Antibody replacements against a bacterial ferredoxin family protein

Target, a ferredoxin family protein: MSGGYYMGIPRERIPWAPTVRQEVCSGCQSCVETCPNDVLAFDEQKSHAIVVKPLVCVVLCDKCAQFCPEDAIIFPDRIEFRKQLLQLARDSRQTPSPA

Starting antibody Fv (heavy chain H: and light chain L:, each numbered sequentially; unprefixed residues are the target's): VH: QVQLPESGPRLVKPSETLSLTCSVSGESVNIRNNFWTWIRQHPGKGLEWIGNIYRKGSADYSPSLKTRLTISIDTSKNQFYLRLNSATAADTAVYYCARGPIGRIGGGYLFVGMDVWGQGTTVTVSS VL: DIVMTQSPLSLPVTPGEPASISCRSSQSLLIKSGRSLLDWYLQKPGQSPQLLIYLASNRASGVPDRFSGSGSGTYFTLKISRVEAEDVGVYYCMQGLYMFDTFGQGTKVEIK

Predicted complex (target, then binder):
Amino acid sequence: MSGGYYMGIPRERIPWAPTVRQEVCSGCQSCVETCPNDVLAFDEQKSHAIVVKPLVCVVLCDKCAQFCPEDAIIFPDRIEFRKQLLQLARDSRQTPSPA
Amino acid sequence: QVQLPESGPRLVKPSETLSLTCSVSGESVNIRNNFWTWIRQHPGKGLEWIGNIYRKGSADYSPSLKTRLTISIDTSKNQFYLRLNSATAADTAVYYCARGPIGRIGGGYLFVGMDVWGQGTTVTVSS
Amino acid sequence: DIVMTQSPLSLPVTPGEPASISCRSSQSLLIKSGRSLLDWYLQKPGQSPQLLIYLASNRASGVPDRFSGSGSGTYFTLKISRVEAEDVGVYYCMQGLYMFDTFGQGTKVEIK
């Protein structure tokens, strides 16, 4: 999972992950329950979701936000992020990653 | 009762854009707990998922169609749309729209299946 | 991509007898609560598909109790306890967990 590639770009160089608006999260845990990659966990003390494994979030996946009844989960705009990915892929071909 | 009739041209020429409308009646497309889906079925073949759209306009697309595909929603007309560019004969199919409610199950909210389907519209891509 | 594989692809049946259809997912459909995001649909001849089962084992509204779903994770079964003539059509499983929903290839059920 982590250390993989997306469009030839190392995953760790791709800033795609959810952000939890903790002040509006109801604590229902749908996002924690349904993510097959364990990107999110539940903070028992604060009673809201937190992001614990951002690098295993599937690039351009925002399904957990679509299931959130409070709109508490935010992702980058997918259209603009795709443009960013295309540029990052071009830059990776011209500037090889350090070993 | 919720109904989802599909409409649009039944004949599309190759290289042109295939455009379909799903008109929703009996509820608003702006309802929080639904997503709206396009599915197609080639002659004599099975069901193929095309994509979903959510009330705020975010859409998920089938990887095989993504480069040619746009799904959009118009809450003021209570409609959502399918646009498939550069049509070929391989796009000949019956096209369905469907509703996918997100239901409360146990302590969370889950997809509970596509419970309402349109009647389907046949689109032929041919010279 | 997730591959959904149904078996058999064609199932001739005799009314009054049981029938069973299987669906296998290339990746687990299990979520932390123990549920699996697997649906079953029936498309009767000349009709739109209709939902039969959701979350692997829950019957949709109006679906007769002769239909039951079971299974978890990667292997699922739809059973018809006593087939009726109105049960003919093509049955599809579908996964809804991963980013791209995926149907199985279908199982055609028809009277012998």

Nothing was tested at the bench, so all structures and binding effects are computed predictions.

Round 1. Q: L:Ile31 in CDR-L1 rests against Glu33 and Thr34. True or false: L:I31F is predicted to weaken binding. A: True, and the model cannot place the variant reliably. A rigid ring may fit this helix surface less well than isoleucine.

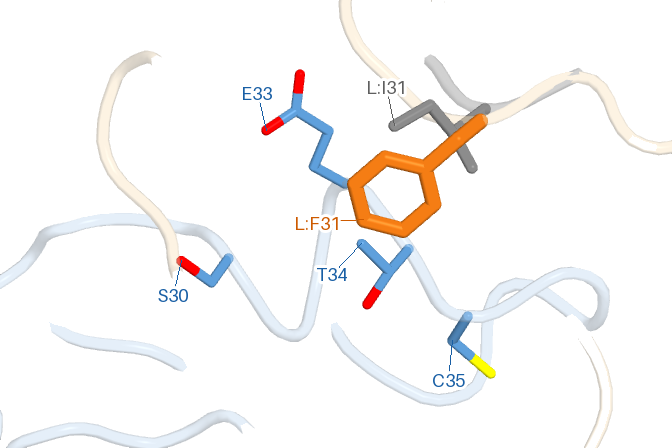
L:I31F overlaid on the earlier pose near Glu33 and Thr34, with the old side chain gray, the new one orange and target residues blue. Throughout, dashed lines are the polar contacts of just the one model drawn; the description keeps to bonds found in a majority of the models.

Round 2. Q: L:Leu97 in CDR-L3 lies against Pro36. What is the net predicted effect of L:L97K? A: A large loss, with no dependable binding geometry. Lysine probably brings an unwelcome positive charge to a nonpolar contact near Lys63.

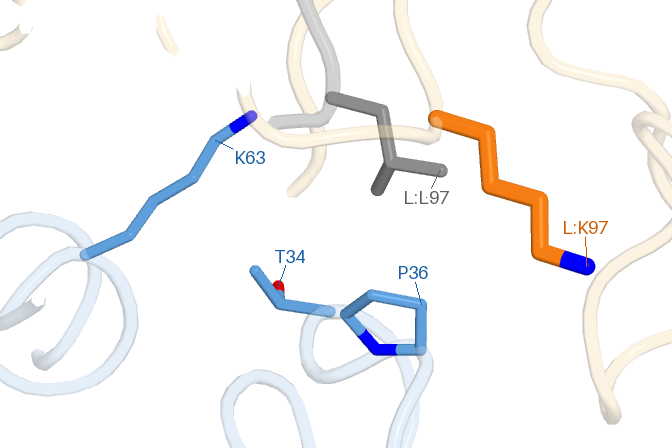
L:L97K with Thr34, Pro36 and Lys63.

Round 3. Q: H:Gly108 in CDR-H3 only grazes Cys28 and Ser30. Would you expect H:G108N to help engage the target? A: Yes, it should, and it joins the parent sequence, the best design so far. Asparagine hydrogen-bonds to the Cys28 backbone and leans on Glu33. These additions apparently outweigh the lost L:Arg35 salt bridge and L:Ser33 packing with Glu33.

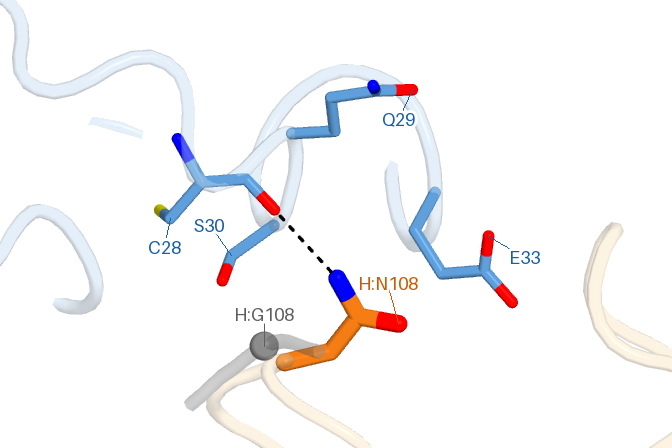
H:G108N with Cys28, Ser30 and Glu33.

Round 4. Q: In CDR-H3, H:Tyr109 covers Pro69 and bonds through its backbone to Ser30, while H:Phe111 meets Phe67. L:Lys32 touches Val32 and Glu33 and pairs with Asp38. What does H:Y109I/H:F111I/L:K32N do to the modelled complex? A: It weakens it greatly, leaving its arrangement uncertain. Aromatic rings and a charge disappear together, so no single replacement can be blamed.

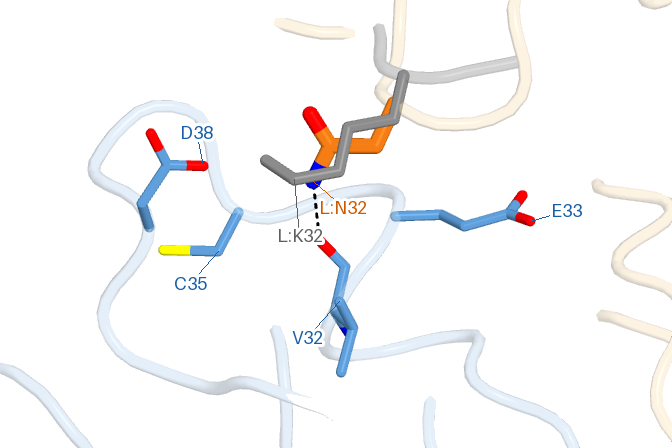
L:K32N with Val32, Glu33 and Asp38.

Round 5. Q: L:Ser33 hydrogen-bonds to Glu33, while L:Tyr98 in CDR-L3 lies on Pro36 and bonds through its backbone to Lys63. Is L:S33D/L:Y98E predicted to bind more or less strongly than the parent sequence? A: Far less strongly, with no trustworthy placement. Aspartate could repel Glu33, and glutamate may cover proline poorly.

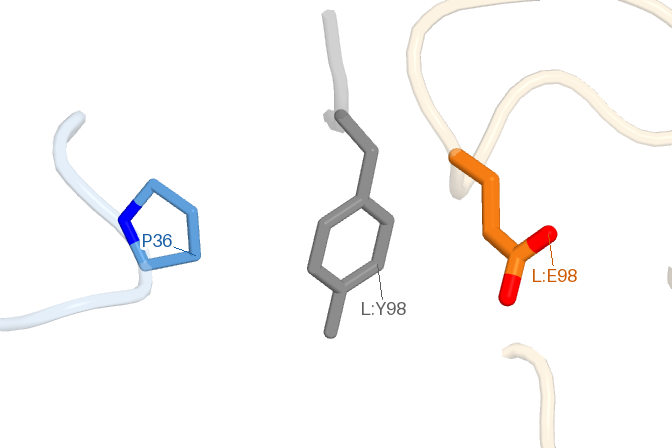
L:Y98E with Pro36.

Round 6. Q: H:Lys56 in CDR-H2 pairs with Asp71, H:Tyr109 meets Ser30 and Pro69, and L:Ile31 touches Glu33 and Thr34. True or false: H:K56H/H:Y109V/L:I31Y lowers predicted affinity. A: True, sharply, and the model settles on no clear fit. Mostly uncharged histidine, smaller valine and bulkier tyrosine could each contribute.

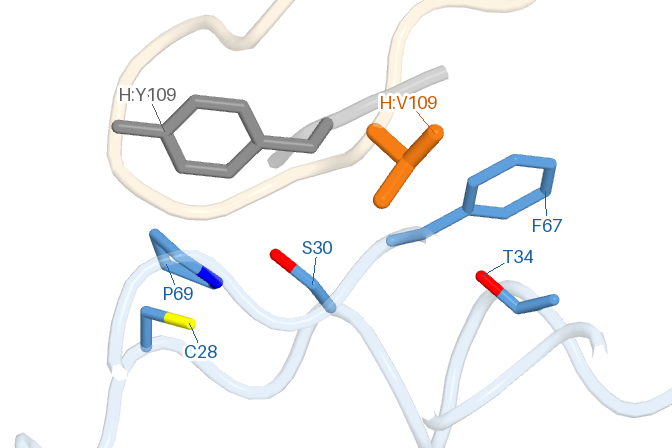
H:Y109V with Cys28, Ser30 and Pro69.

Round 7. Q: H:Lys56 forms a salt bridge with Asp71. What net change in computed binding follows from H:K56L alone? A: A large loss, and the docking becomes unreliable. Leucine cannot pair with a carboxylate, which suggests that positive charge matters here.

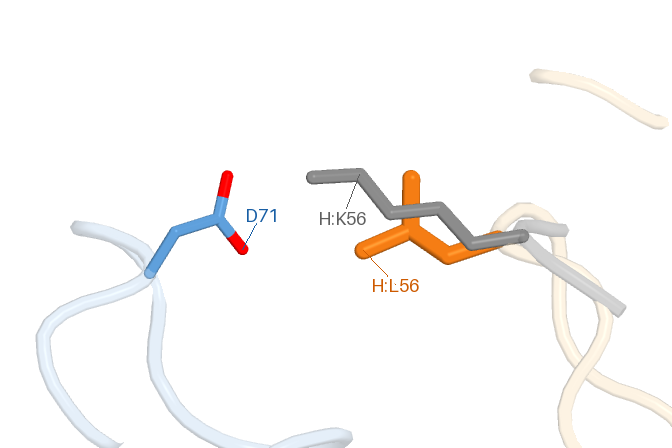
H:K56L overlaid on the earlier pose beside Asp71.

Round 8. Q: H:Tyr109 contacts Pro69 and Ser30. Should H:Y109T help engagement? A: No, it is predicted to hinder it. Threonine touches Ser30 but loses the backbone hydrogen bond and Pro69 contact. Elsewhere, L:Ser33 loses its backbone bond to Glu33, and framework H:Lys66 approaches the like-charged Arg82. A short side chain probably cannot replace the ring's reach.

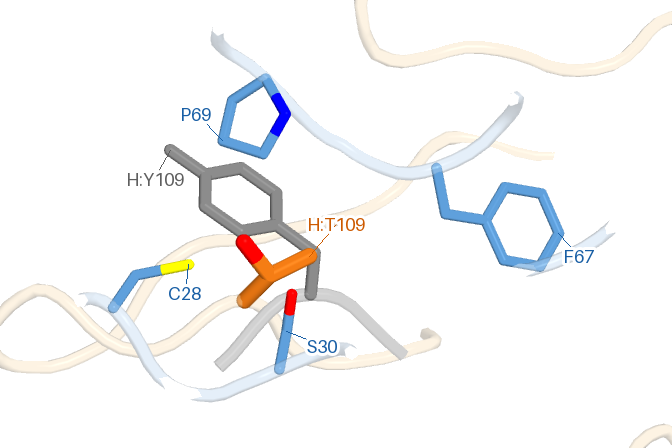
H:Y109T with Ser30 and Pro69.

Round 9. Q: H:Asn108 engages Cys28 and Glu33, and L:Met99 in CDR-L3 touches Cys61. What does H:N108G/L:M99I do to predicted complex strength? A: It reduces it greatly. Isoleucine keeps the Cys61 contact, but glycine hardly reaches the target, and CDR-L1 loses packing on Glu33 and Thr34. Undoing round 3 probably explains part of the drop.

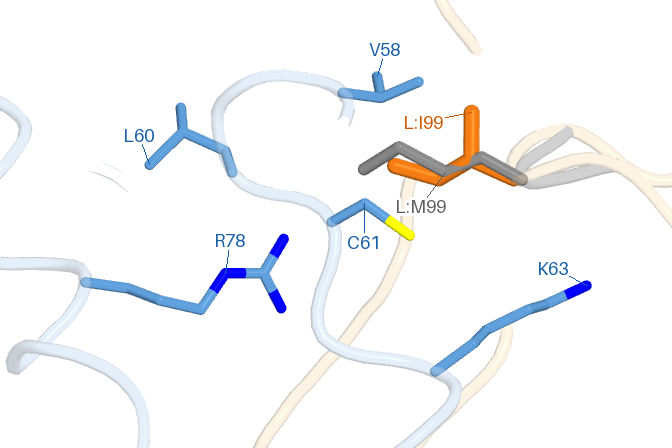
L:M99I with Leu60, Cys61 and Lys63.

Round 10. Q: H:Tyr61 in CDR-H2 brushes Arg82, and L:Tyr98 meets Pro36 and Lys63. Is H:Y61L/L:Y98N a stronger or weaker binder in the model? A: Weaker. Leucine makes no lasting contact, and asparagine keeps the backbone bond to Lys63 but leaves Pro36. The L:Asp101 salt bridge to Lys63 and L:Ile31 contact with Thr34 also go. Uncovering Pro36 is a plausible cost, though it is not isolated.

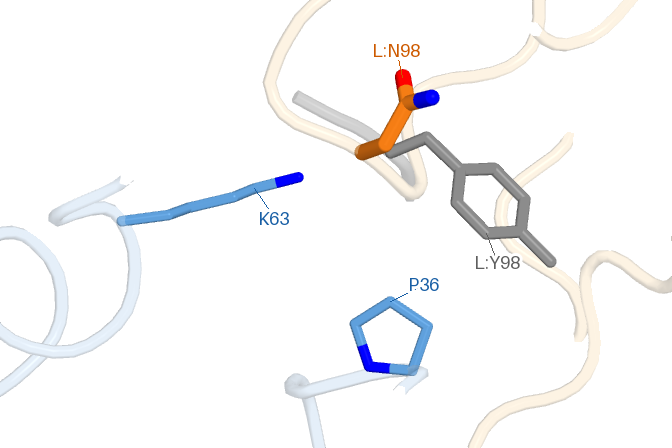
L:Y98N with Pro36 and Lys63.

Round 11. Q: H:Phe35 in CDR-H1 has no consistent contact, H:Gly107 skims Cys28 and Ser30, and L:Gly96 in CDR-L3 skims Lys63. True or false: H:F35L/H:G107S/L:G96N weakens predicted binding. A: False, it strengthens it, and all three enter the parent sequence. Leucine and H:Tyr54 now press on Phe67, and H:Ser58 on Gln66. Asparagine bonds to Lys63 through backbone and side chain, while the new serine remains peripheral. The gains may jointly offset lost salt bridges from H:Arg55 to Asp71 and L:Asp101 to Lys63.

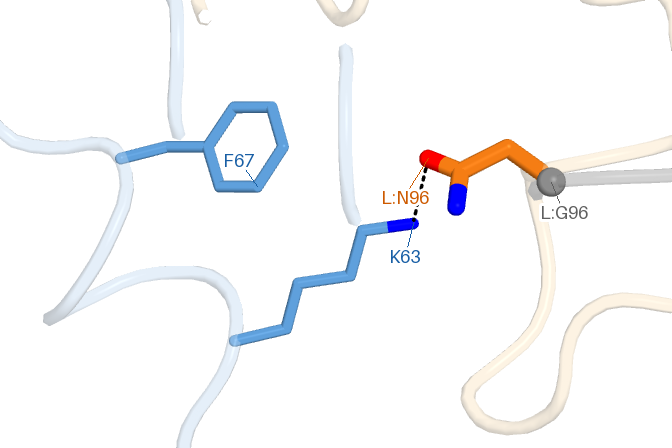
L:G96N with Lys63 and Phe67.

Round 12. Q: L:Leu97 and L:Tyr98 both rest on Pro36. What is the net predicted effect of L:L97E/L:Y98D? A: A loss. Glutamate still touches Pro36, whereas aspartate only bonds through its backbone to Lys63. Acids near that lysine apparently cannot make up for reduced nonpolar cover.

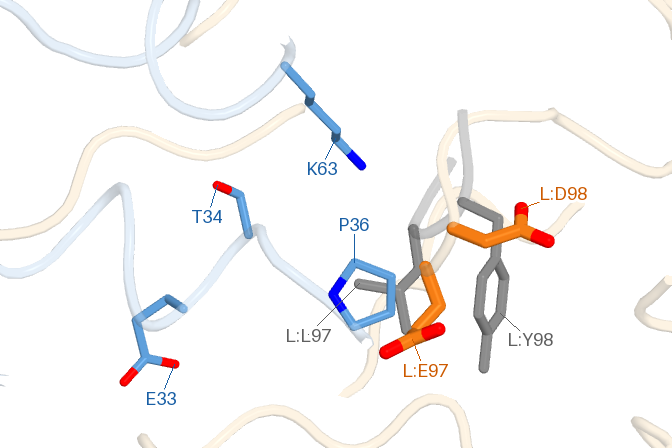
L:L97E/L:Y98D with Pro36 and Lys63.

Round 13. Q: H:Asn108 bonds to the Cys28 backbone, and L:Asn96 to Lys63. Would you expect H:N108G/L:N96G to help? A: No, engagement should suffer. H:Gly108 scarcely meets the target, L:Gly96 retains only the backbone bond, and H:Ser58 leaves Gln66. Losing side-chain hydrogen bonds is the likely cost, though each reversal's share is unknown.

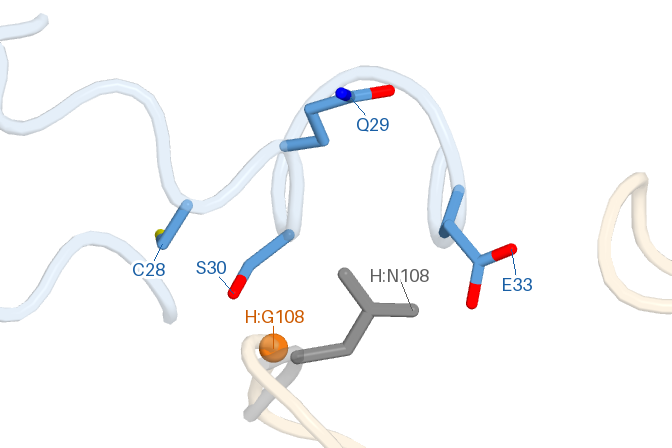
H:N108G with Cys28, Ser30 and Glu33.

Round 14. Q: In CDR-H2, H:Tyr54 lies against Gln66 and Phe67, while H:Ser58 touches Gln66 and bonds to Asp62 and Arg78. What does H:Y54I/H:S58G do to the modelled complex's strength? A: Nothing notable, so the parent sequence stays. Isoleucine keeps only Gln66, and glycine loses the hydrogen bonds. Rearrangement may compensate: H:Asn33 bonds to the Cys68 backbone, and H:Arg55 takes over Asp71 from H:Lys56.

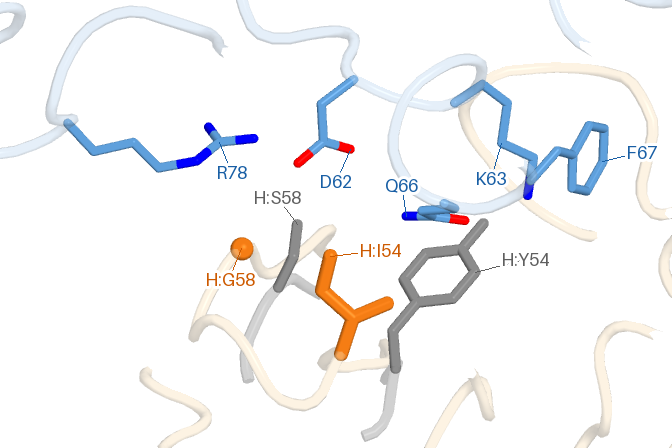
H:Y54I/H:S58G with Asp62, Gln66, Phe67 and Arg78.

Round 15. Q: L:Met99 contacts Cys61. Is L:M99I alone predicted to be stronger or weaker than the parent sequence? A: About level, and it is not kept. Isoleucine touches Cys61 and Lys63, while L:Asn96 loses its side-chain bond to Lys63 and H:Ser58 leaves Gln66. This tolerance points toward H:N108G as the cost in round 9, although the parent sequence has since changed.

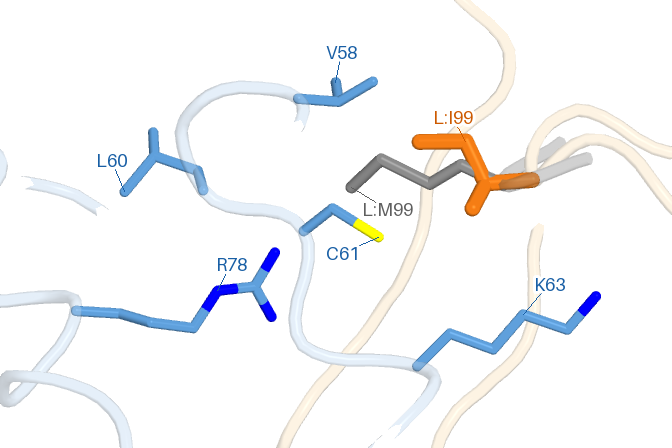
L:M99I with Cys61 and Lys63.

Round 16. Q: L:Ile31 touches Glu33, and L:Leu97 touches Pro36. True or false: L:I31H/L:L97Y reduces predicted binding. A: True, by a wide margin, and no convincing complex emerges. Either ring might crowd a site suited to a branched aliphatic side chain.

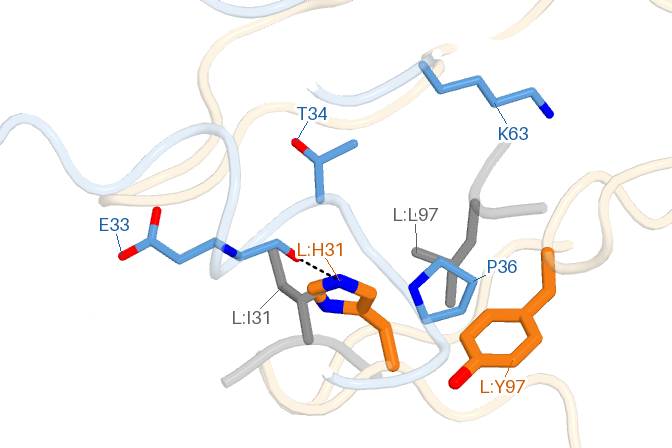
L:I31H/L:L97Y with Glu33, Thr34 and Pro36.

Round 17. Q: H:Arg32 in CDR-H1 has no stable contact in this parent sequence, and L:Met99 touches Cys61. What is the net predicted effect of H:R32K/L:M99N? A: A gain, and both are carried forward. Lysine pairs with Asp71 and bonds to the Cys68 and Pro69 backbones, while asparagine keeps Cys61. H:Asn108 trades its Cys28 bond for one to Glu33 and joins H:Leu110 against Thr34. The lysine's contacts offer a plausible explanation, but neither replacement is tested alone.

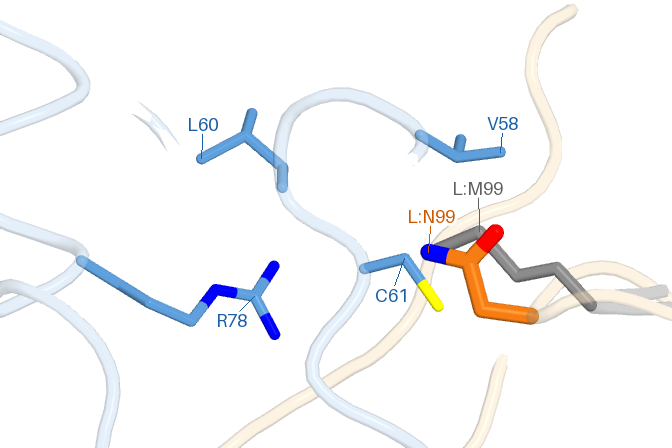
L:M99N with Leu60 and Cys61.

Round 18. Q: H:Asn108 bonds to Glu33 and touches Thr34, while L:Ala56 in CDR-L2 makes no regular contact. Should H:N108P/L:A56G help engagement? A: No, the model predicts weaker binding. Proline rests on Ser30 and Glu33, and glycine stays out of contact. H:Ser107 gains a bond to the Cys28 backbone, but H:Leu110 and L:Ile31 leave Thr34. Proline's inability to donate hydrogen bonds may contribute.

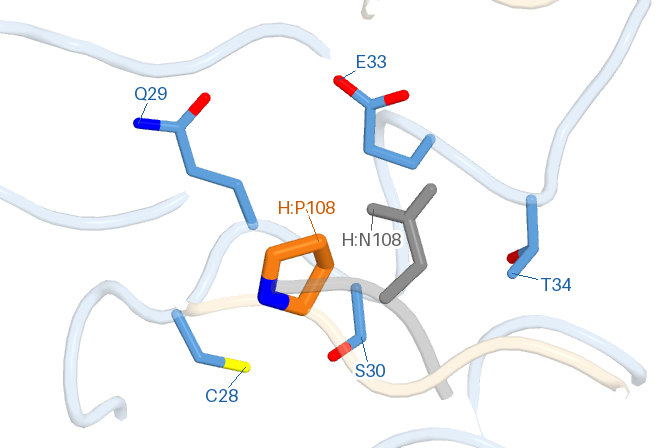
H:N108P with Ser30, Glu33 and Thr34.

The best design overall comes from round 17 and carries H:R32K/H:F35L/H:G107S/H:G108N/L:G96N/L:M99N. It is predicted to bind far better than the start, with a confidently modelled interface.

Final sequence: VH: QVQLPESGPRLVKPSETLSLTCSVSGESVNIKNNLWTWIRQHPGKGLEWIGNIYRKGSADYSPSLKTRLTISIDTSKNQFYLRLNSATAADTAVYYCARGPIGRIGSNYLFVGMDVWGQGTTVTVSS VL: DIVMTQSPLSLPVTPGEPASISCRSSQSLLIKSGRSLLDWYLQKPGQSPQLLIYLASNRASGVPDRFSGSGSGTYFTLKISRVEAEDVGVYYCMQNLYNFDTFGQGTKVEIK

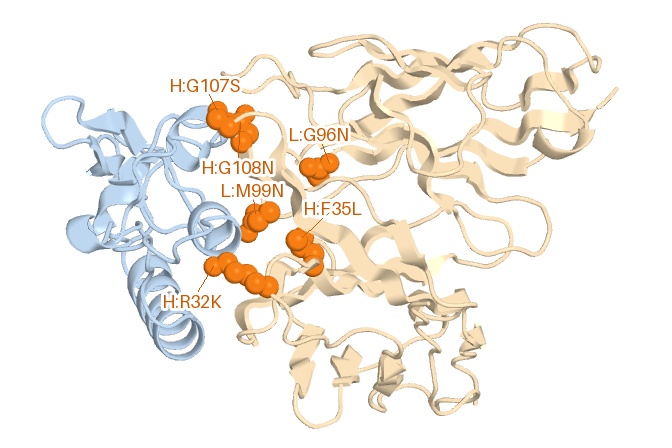
The final complex, with the target pale blue, the binder pale orange and side chains that differ from the start as orange spheres.

The predictions favor nonpolar cover for the target's prolines and Phe67: H:Tyr109 on Pro69, L:Leu97 and L:Tyr98 on Pro36, and H:Leu35, H:Ile102 and H:Phe111 around Phe67. They also favor positive partners for its aspartates, with H:Lys32 and H:Lys56 at Asp71 and L:Lys32 at Asp38. Near Glu33 and Thr34, they favor isoleucine at L:31 and a small hydrogen-bonding amide at H:108, while Lys63 is held by the CDR-L3 backbone. L:99, and H:54 and H:58 changed together, appear more tolerant.

The predictions argue against neutralizing H:Lys56, shrinking H:Tyr109, returning H:108 to glycine, or putting a ring at L:31 or lysine at L:97. On the evidence of combined replacements, they also disfavor acids at L:33, L:97 and L:98, and giving up the L:Tyr98 ring.